# Fitting an antibody Fv to a bacterial sigma factor

This site on a sigma factor from Gammaproteobacteria poses a mixed chemical problem. A short loop between helices presents tryptophan and leucine beside polar backbone groups, with an aspartate and lysines nearby. A binder must cover greasy surface while compensating the polar groups it takes away from water.

Target sequence: MVLELLEDIARLLEGLKPEVRKVFLMVQCDWLTYKLITKQMGISLRSVERYVAEALYYCSVLRYGANE

Starting antibody Fv: VH: QVQLVQSGGEVKKPGASVKVSCKASGYGFSGGTISWVRQAPGQGLEWMGWIGLITGITNYEQKFQGRVTMTTDTSTGTAYMELRSLTSDDTAVYYCARGNRYDDGGVTGMFLAVWGQGTTVTVSS VL: DIQLTQSPDSLAVSLGERATINCKSSQSLYDDYTGKNDLAWYQQKPGQPPKLLIYWGSTRASGVPDRFSGSGSGTDFTLTISSLQAEDVAVYYCQQSYDEPRTFGGGTKVDIK

Predicted complex (target, then binder):
Amino acid sequence: MVLELLEDIARLLEGLKPEVRKVFLMVQCDWLTYKLITKQMGISLRSVERYVAEALYYCSVLRYGANE
Amino acid sequence: QVQLVQSGGEVKKPGASVKVSCKASGYGFSGGTISWVRQAPGQGLEWMGWIGLITGITNYEQKFQGRVTMTTDTSTGTAYMELRSLTSDDTAVYYCARGNRYDDGGVTGMFLAVWGQGTTVTVSS
Amino acid sequence: DIQLTQSPDSLAVSLGERATINCKSSQSLYDDYTGKNDLAWYQQKPGQPPKLLIYWGSTRASGVPDRFSGSGSGTDFTLTISSLQAEDVAVYYCQQSYDEPRTFGGGTKVDIK
Repeated sequence: MVLELLEDIARLLEGLKPEVRKVFLMVQCDWLTYKLITKQMGISLRSVERYVAEALYYCSVLRYGANE
Repeated sequence: QVQLVQSGGEVKKPGASVKVSCKASGYGFSGGTISWVRQAPGQGLEWMGWIGLITGITNYEQKFQGRVTMTTDTSTGTAYMELRSLTSDDTAVYYCARGNRYDDGGVTGMFLAVWGQGTTVTVSS
Repeated sequence: DIQLTQSPDSLAVSLGERATINCKSSQSLYDDYTGKNDLAWYQQKPGQPPKLLIYWGSTRASGVPDRFSGSGSGTDFTLTISSLQAEDVAVYYCQQSYDEPRTFGGGTKVDIK
């Protein structure tokens, strides 16, 4: 179910800082443009890019965390 | 292919509230936003705000801040807009609308590709 | 807020002739990051919800006839109906998504002369 999958994704992302998780979900689930997110969050475009990259890195660590 | 079906028209007295529903037919919401736009009789289109369907994050036009609440119920694929403290100036057709994530590089959330049929709200003594 | 001024307010055009509608923005709608203009055009027929015609200033939405075209950049935008058909009688609105709140133009009513 889409709802069940989204709840699972949110649970997996609990290790991200709240602002990073919020930005990532806004991009991935609400399909907001980076520009709209800058206005919504009061942050720079650079910060939106950095937060998305941080979230993607975090997800890659969850997937391959055994490397540690 | 998703259609937005809105609740039926309503007649309200000044001071009351109205809650309009907007249901995605077929497979429900897969993501994105729902925006609300209204149109008074013989007038143009007026932006009210939007809600992120998954995060529940809202953005309201300043004119409506404090009087409007937008919510979603993802289990039923339904978005809601509640407008409180109605006056005759709130008589309008209320539309829900959304962008699409198309394979043609489509714009999500920026432009309103899919519209509900509209809900007429009449506020009169 | 970004203001959109449409002209003319109404316009009568003979069947098969060209209709031209202008939308002027109080500030540039060109987004350097995406390389696109954040402007759309909608058609609204009586008793119906608006229908998206053009987005990103010039991209036709799916199912929109070729006679509809959008042009312009920055602050000045044009919707052109190259050969007006009877079913094109409607009110046309421009809308910007460059900045919040999103705003619409005041509308242009197109009728058959």

Numbering runs sequentially along each chain, without an antibody numbering scheme. All structures and outcomes come from computed predictions, not measurements.

## Heavy-chain G52D/L53V and light-chain Y33S

With heavy-chain G52D/L53V and light-chain Y33S, the antibody is predicted to bind far more weakly than the starting design. No reliable pose emerges, so only the old contacts offer clues. Serine probably cannot replace light-chain Tyr33, which lies against target Tyr34, Leu45 and Glu49 and hydrogen-bonds to that glutamate. Heavy-chain Asp52 may also repel target Asp30, the partner of the neighbouring Leu53 backbone.

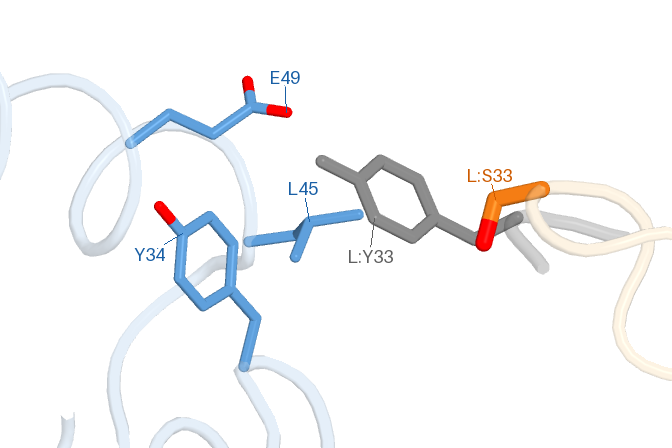
Light-chain Y33S is overlaid on the earlier pose, with the old side chain gray, the new one orange, and target Tyr34, Leu45 and Glu49 blue. The close-ups each come from a single predicted structure, whose polar contacts are dashed; a bond that most other predictions lack is treated as absent in the text.

## Heavy-chain G32F/T58V

Heavy-chain G32F/T58V is predicted to underperform the starting design by a wide margin, and its placement is uncertain. Originally, the backbones of heavy-chain Gly32 and Thr58 hydrogen-bond to target Cys29 and Gln40, respectively. A phenyl ring may obstruct the close approach that glycine allows, although neither swap is tested alone.

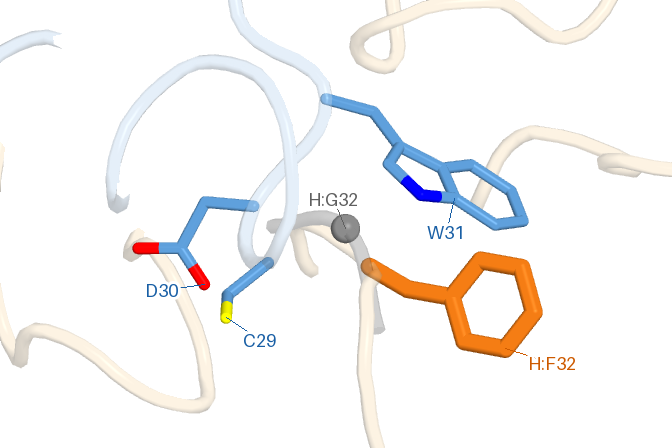
Heavy-chain G32F appears with target Cys29, Asp30 and Trp31.

## Heavy-chain S30G/L53M/I54V

Heavy-chain S30G/L53M/I54V is computed to stabilize binding. In CDR-H2, Met53 and Val54 keep their backbone bonds to target Asp30, and Val54 still meets target Leu6 and Cys29. Heavy-chain position 30 remains peripheral, but nearby Phe29 gains contact with target Leu5, and heavy-chain Thr33 now hydrogen-bonds to the Asp30 backbone. The loops may be settling more snugly. All three swaps carry forward into the best design so far.

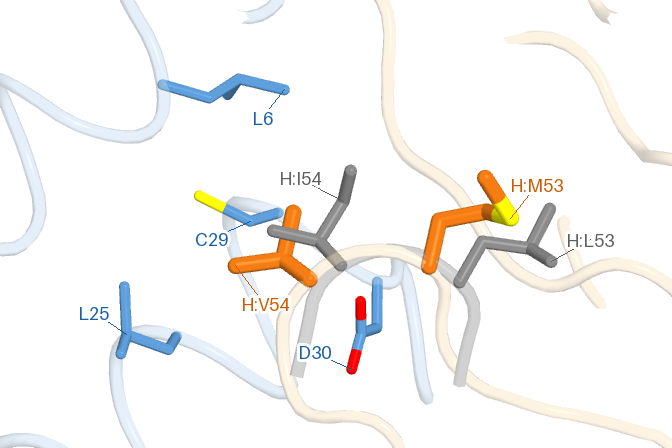
Heavy-chain L53M/I54V appears with target Leu6, Leu25, Cys29 and Asp30.

## Heavy-chain F29S/V107T/M110S

Predicted binding of the heavy-chain F29S/V107T/M110S variant is about unchanged, and it is not kept. Before the swaps, heavy-chain Phe29 rests on target Val2 and Leu5, Val107 on target Trp31, and Met110 on target Thr33 and Leu36. The polar replacements give up nearly all of this, suggesting that these hydrophobic contacts contribute little.

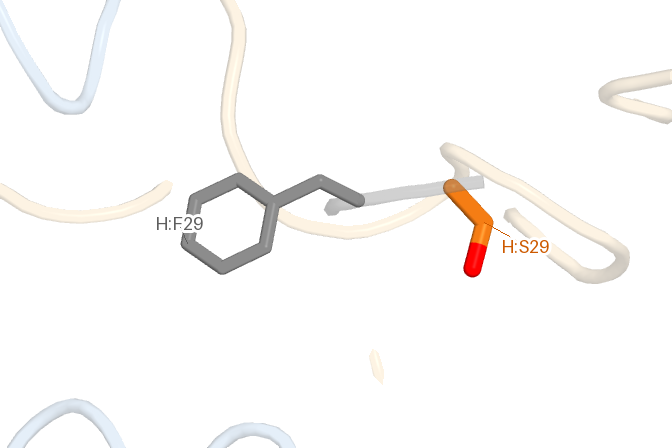
Heavy-chain F29S is shown with the old binder overlaid on the new pose and no target residue close enough to draw.

## Heavy-chain T33V and light-chain D31R

Heavy-chain T33V with light-chain D31R is expected to hinder binding severely, and yields no dependable pose. Valine lacks the hydroxyl that heavy-chain Thr33 offers the target Asp30 backbone. Arginine puts a positive charge where light-chain Asp31 forms a salt bridge with target Lys35. Either could account for the decline.

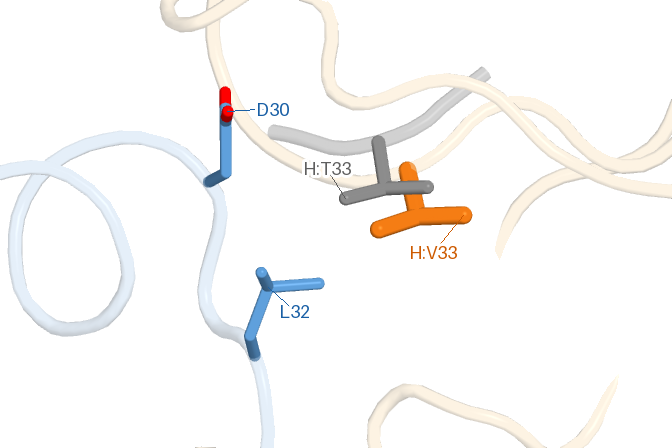
Heavy-chain T33V appears with target Asp30 and Leu32.

## Heavy-chain T33K/G52L

If the binder takes on heavy-chain T33K/G52L, its predicted engagement is greatly impaired. The complex cannot be modelled with confidence. Heavy-chain Thr33 bonds to target Asp30 and Gly52 grazes the same residue, so larger side chains may overcrowd this spot.

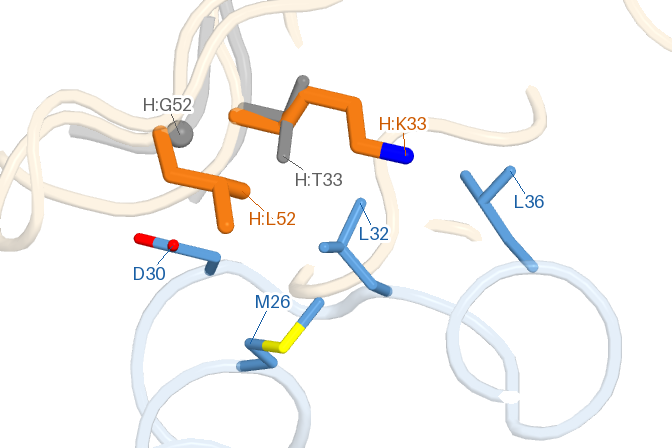
Heavy-chain T33K/G52L is overlaid on the earlier pose beside target Met26, Asp30, Leu32 and Leu36.

## Heavy-chain R101T and light-chain D38E

With heavy-chain R101T and light-chain D38E, the antibody is predicted to bind about as strongly as the best design so far, which stays in place. Heavy-chain Thr101 still touches target Trp31 but loses arginine's hydrogen bonding to target Gln28. Light-chain positions 31 and 38 lose their salt bridges to target Lys35. These polar contacts appear dispensable, perhaps because water can replace them.

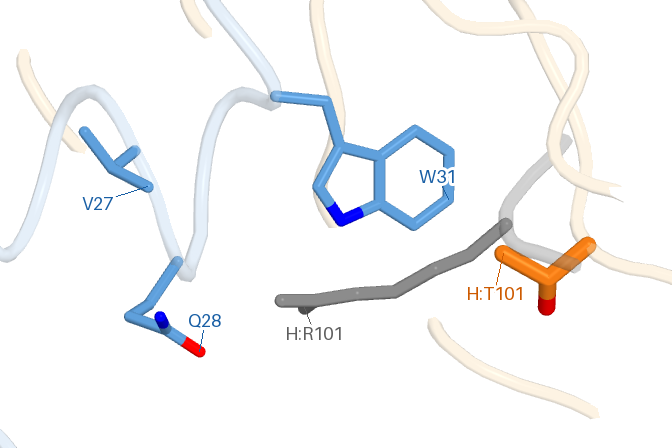
Heavy-chain R101T appears with target Val27, Gln28 and Trp31.

## Heavy-chain T58K/N100Q

Heavy-chain T58K/N100Q is predicted to outperform the best design so far, and both swaps carry forward. Before and after, heavy-chain positions 58 and 100 only skim target Gln40 and Trp31, respectively. Heavy-chain Phe29 gains packing against target Cys29, but the contacts do not clearly explain the improvement.

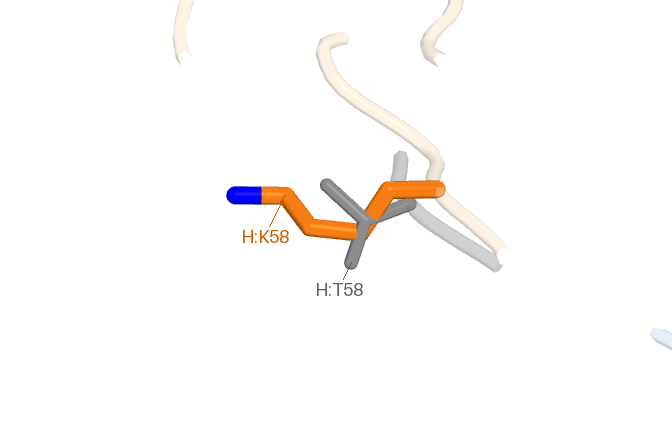
Heavy-chain T58K is shown with no target residue close enough to draw.

## Heavy-chain F29H/I57Y

Heavy-chain F29H/I57Y is computed to be strongly destabilizing for binding. Heavy-chain His29 abandons phenylalanine's contacts with target Leu6, Cys29 and Trp31. Heavy-chain Tyr57 keeps target Met26 but trades Gln40 for packing and a hydrogen bond with target Lys22. Since the earlier F29S-containing variant holds steady, the bulky tyrosine is the likelier cause, despite its new bond.

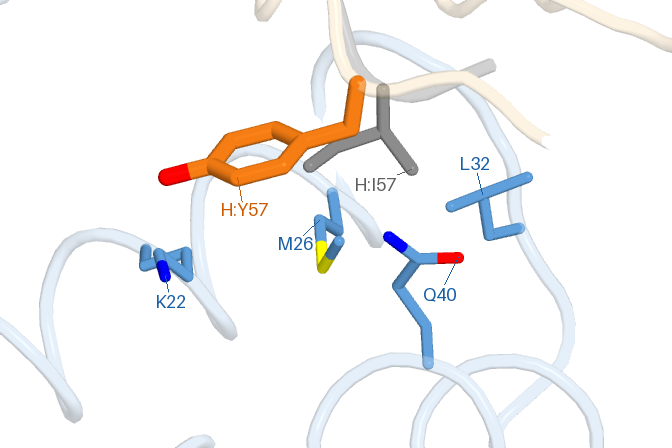
Heavy-chain I57Y appears with target Lys22, Met26, Leu32 and Gln40.

## Heavy-chain T33S and light-chain Y98F

Modelled binding is essentially unchanged by heavy-chain T33S with light-chain Y98F, and neither is kept. Serine loses threonine's contact with target Leu32 but preserves its hydrogen bonding to target Asp30, suggesting that the hydroxyl matters more than the methyl. Light-chain position 98 bonds to target Lys35 through its backbone, which phenylalanine also supplies.

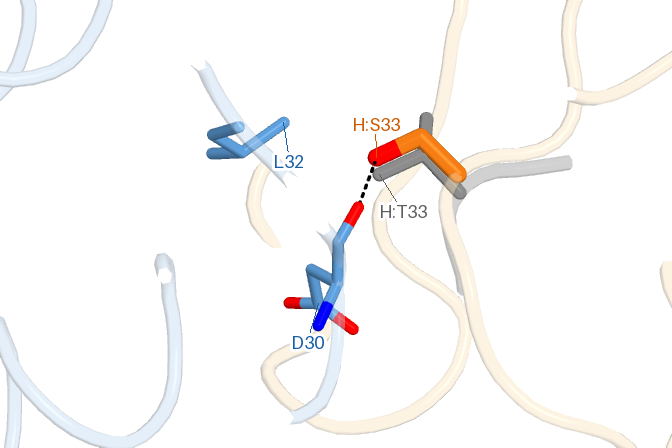
Heavy-chain T33S appears with target Asp30 and Leu32.

## Heavy-chain F29N/G30K

Heavy-chain F29N/G30K is predicted to be roughly binding-neutral and is left behind. Heavy-chain Asn29 merely brushes target Trp31, giving up the ring's packing, while heavy-chain Lys30 reaches target Leu3 and Met110 picks up target Thr33. The new contacts may compensate, or the phenylalanine may again matter little.

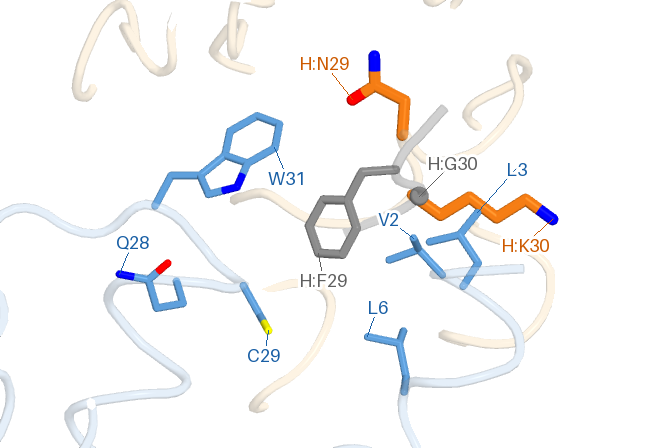
Heavy-chain F29N/G30K appears with target Val2, Leu3, Leu6, Gln28, Cys29 and Trp31.

## Heavy-chain G26K/T33P

With heavy-chain G26K/T33P, engagement is expected to suffer greatly. Heavy-chain position 26 makes no lasting target contact either way. Heavy-chain Pro33 still meets target Leu32, but it has neither a backbone NH nor a hydroxyl, and the bonds to target Asp30 vanish. Heavy-chain Gly32 also loses its bond to target Cys29, while heavy-chain Phe29 and Arg98 leave target Trp31. Disrupted backbone pairing is the probable cause.

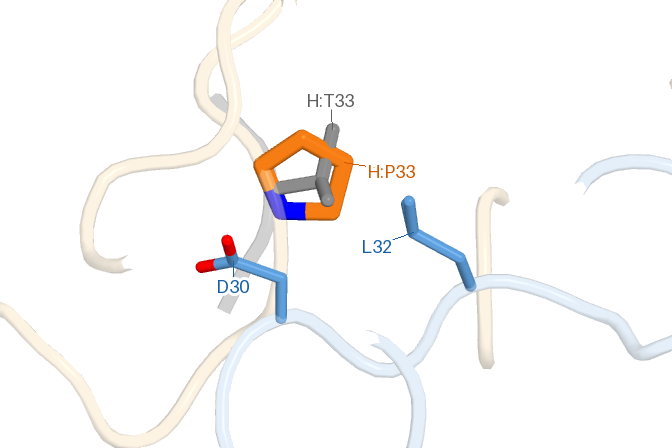
Heavy-chain T33P appears with target Asp30 and Leu32.

## Heavy-chain G32Q/K58R

The heavy-chain G32Q/K58R variant is predicted to bind far more weakly than the best design so far. Heavy-chain Gln32 keeps the backbone bond to target Cys29 and adds packing, and neighbouring Gly31 bonds there too. However, heavy-chain Thr33 loses its backbone pairing with target Asp30 and its contact with target Leu32. Heavy-chain Arg58 gives up only a faint touch on target Gln40. A side chain at position 32 may shift the loop at a cost the added contacts cannot repay.

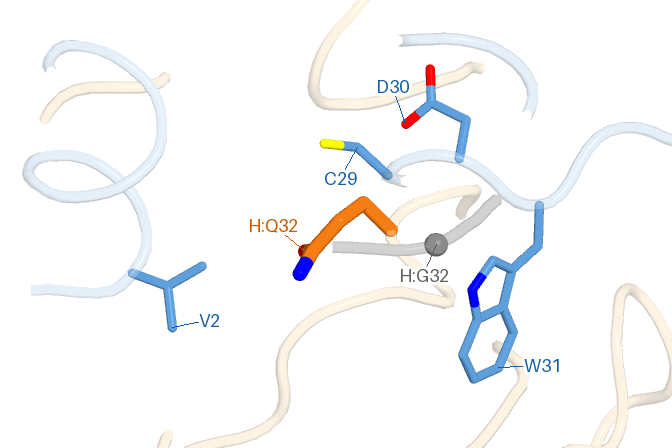
Heavy-chain G32Q appears with target Val2, Cys29, Asp30 and Trp31.

## Heavy-chain G56L and light-chain Y33F/D38R

Heavy-chain G56L with light-chain Y33F/D38R falls far short of the best design so far in the predictions, with no trustworthy pose. Leucine adds bulk near target Asp30, phenylalanine removes the hydroxyl that bonds to target Glu49, and arginine reverses a charge paired with target Lys35. Any of these could contribute.

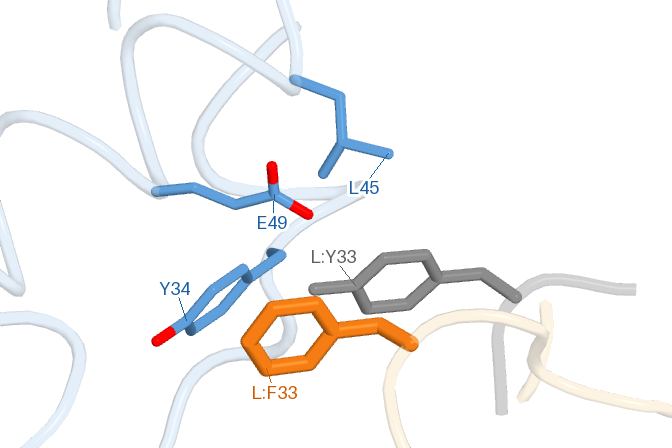
Light-chain Y33F appears with target Tyr34, Leu45 and Glu49.

## Heavy-chain I57A/G99N

Heavy-chain I57A/G99N is computed to stabilize binding, and both swaps carry forward. In CDR-H3, Gly99 hardly reaches target Trp31, whereas Asn99 lies against it and hydrogen-bonds to its backbone. Heavy-chain Thr108 replaces Val107 against that tryptophan, and Met110 gains target Thr33. Heavy-chain Ala57 releases target Met26 but keeps target Gln40, to which the heavy-chain Lys58 backbone now bonds. The added amide, the reduced bulk, or both may improve the fit.

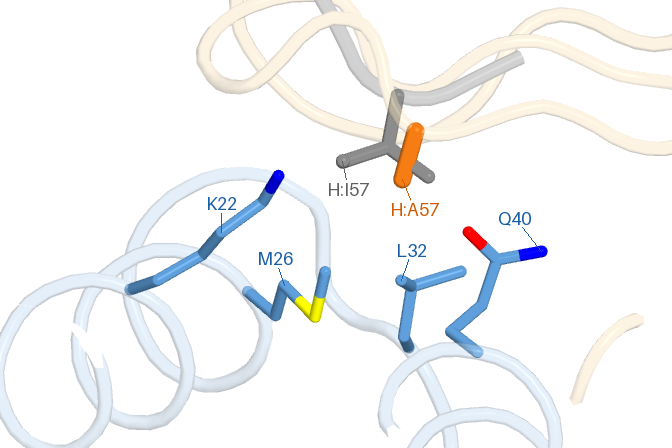
Heavy-chain I57A appears with target Lys22, Met26, Leu32 and Gln40.

## Heavy-chain T33K/Q100M and light-chain Y33W

Predicted binding is impaired by heavy-chain T33K/Q100M with light-chain Y33W. Heavy-chain Lys33 retains backbone pairing with target Asp30 but lacks threonine's side-chain bond, although heavy-chain Asn99 now bonds to that backbone. Heavy-chain position 100 stays marginal. Light-chain Trp33 holds target Leu45 but loses target Tyr34 and Glu49. The missing hydroxyls and reduced packing plausibly explain the decline.

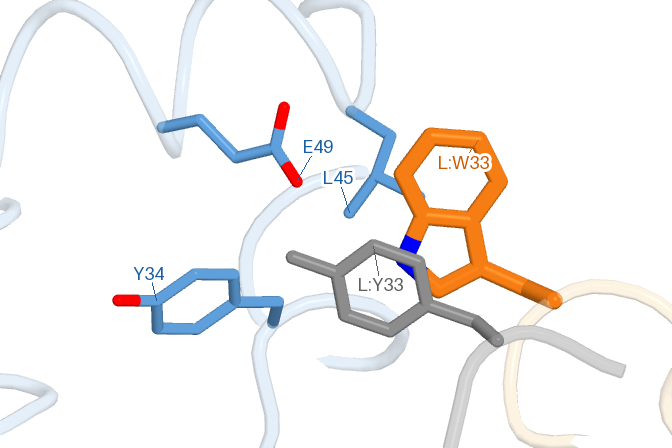
Light-chain Y33W appears with target Tyr34, Leu45 and Glu49.

## What this target wants from a binder

The best design overall carries heavy-chain S30G/L53M/I54V/I57A/T58K/G99N/N100Q and the original light chain. It is predicted to bind far better than the start, with a confidently modelled interface.

Final sequence: VH: QVQLVQSGGEVKKPGASVKVSCKASGYGFGGGTISWVRQAPGQGLEWMGWIGMVTGAKNYEQKFQGRVTMTTDTSTGTAYMELRSLTSDDTAVYYCARNQRYDDGGVTGMFLAVWGQGTTVTVSS VL: DIQLTQSPDSLAVSLGERATINCKSSQSLYDDYTGKNDLAWYQQKPGQPPKLLIYWGSTRASGVPDRFSGSGSGTDFTLTISSLQAEDVAVYYCQQSYDEPRTFGGGTKVDIK

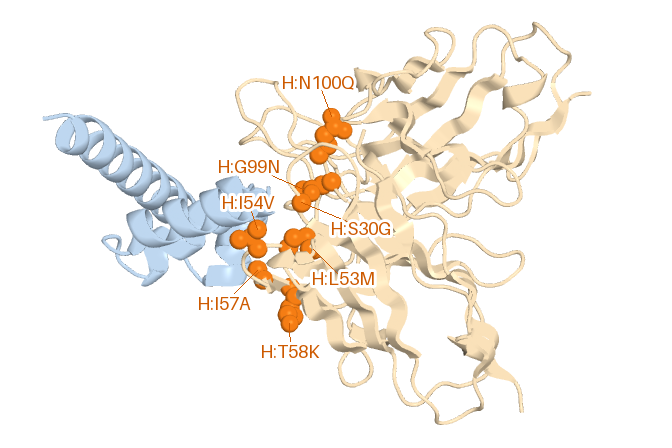
The final complex shows the target in pale blue, the binder in pale orange, and side chains that differ from the start as orange spheres.

The predictions favor backbone pairing of heavy-chain positions 32 and 33 with target Cys29 and Asp30, using glycine at 32 and threonine or serine at 33. Heavy-chain residues 53 to 55 also hydrogen-bond to Asp30, while heavy-chain Trp50, never varied, covers target Leu32, Leu36 and Gln40. A small heavy-chain Ala57 and an Asn99 amide against target Trp31 are favored as a pair. In the light chain, Tyr33 seems to suit target Tyr34, Leu45 and Glu49 by offering both a ring and a hydroxyl.

Because the swaps come in groups, the cautions are inferences. The predictions disfavor added bulk at heavy-chain positions 32, 52, 56 and 57, proline or other hydroxyl-free residues at heavy-chain 33, and positive charge at light-chain 31 or 38, facing target Lys35. Heavy-chain positions 29, 101, 107 and 110 look more forgiving. Above all, the predictions favor side chains that let the binder's backbone stay close to target Cys29 and Asp30.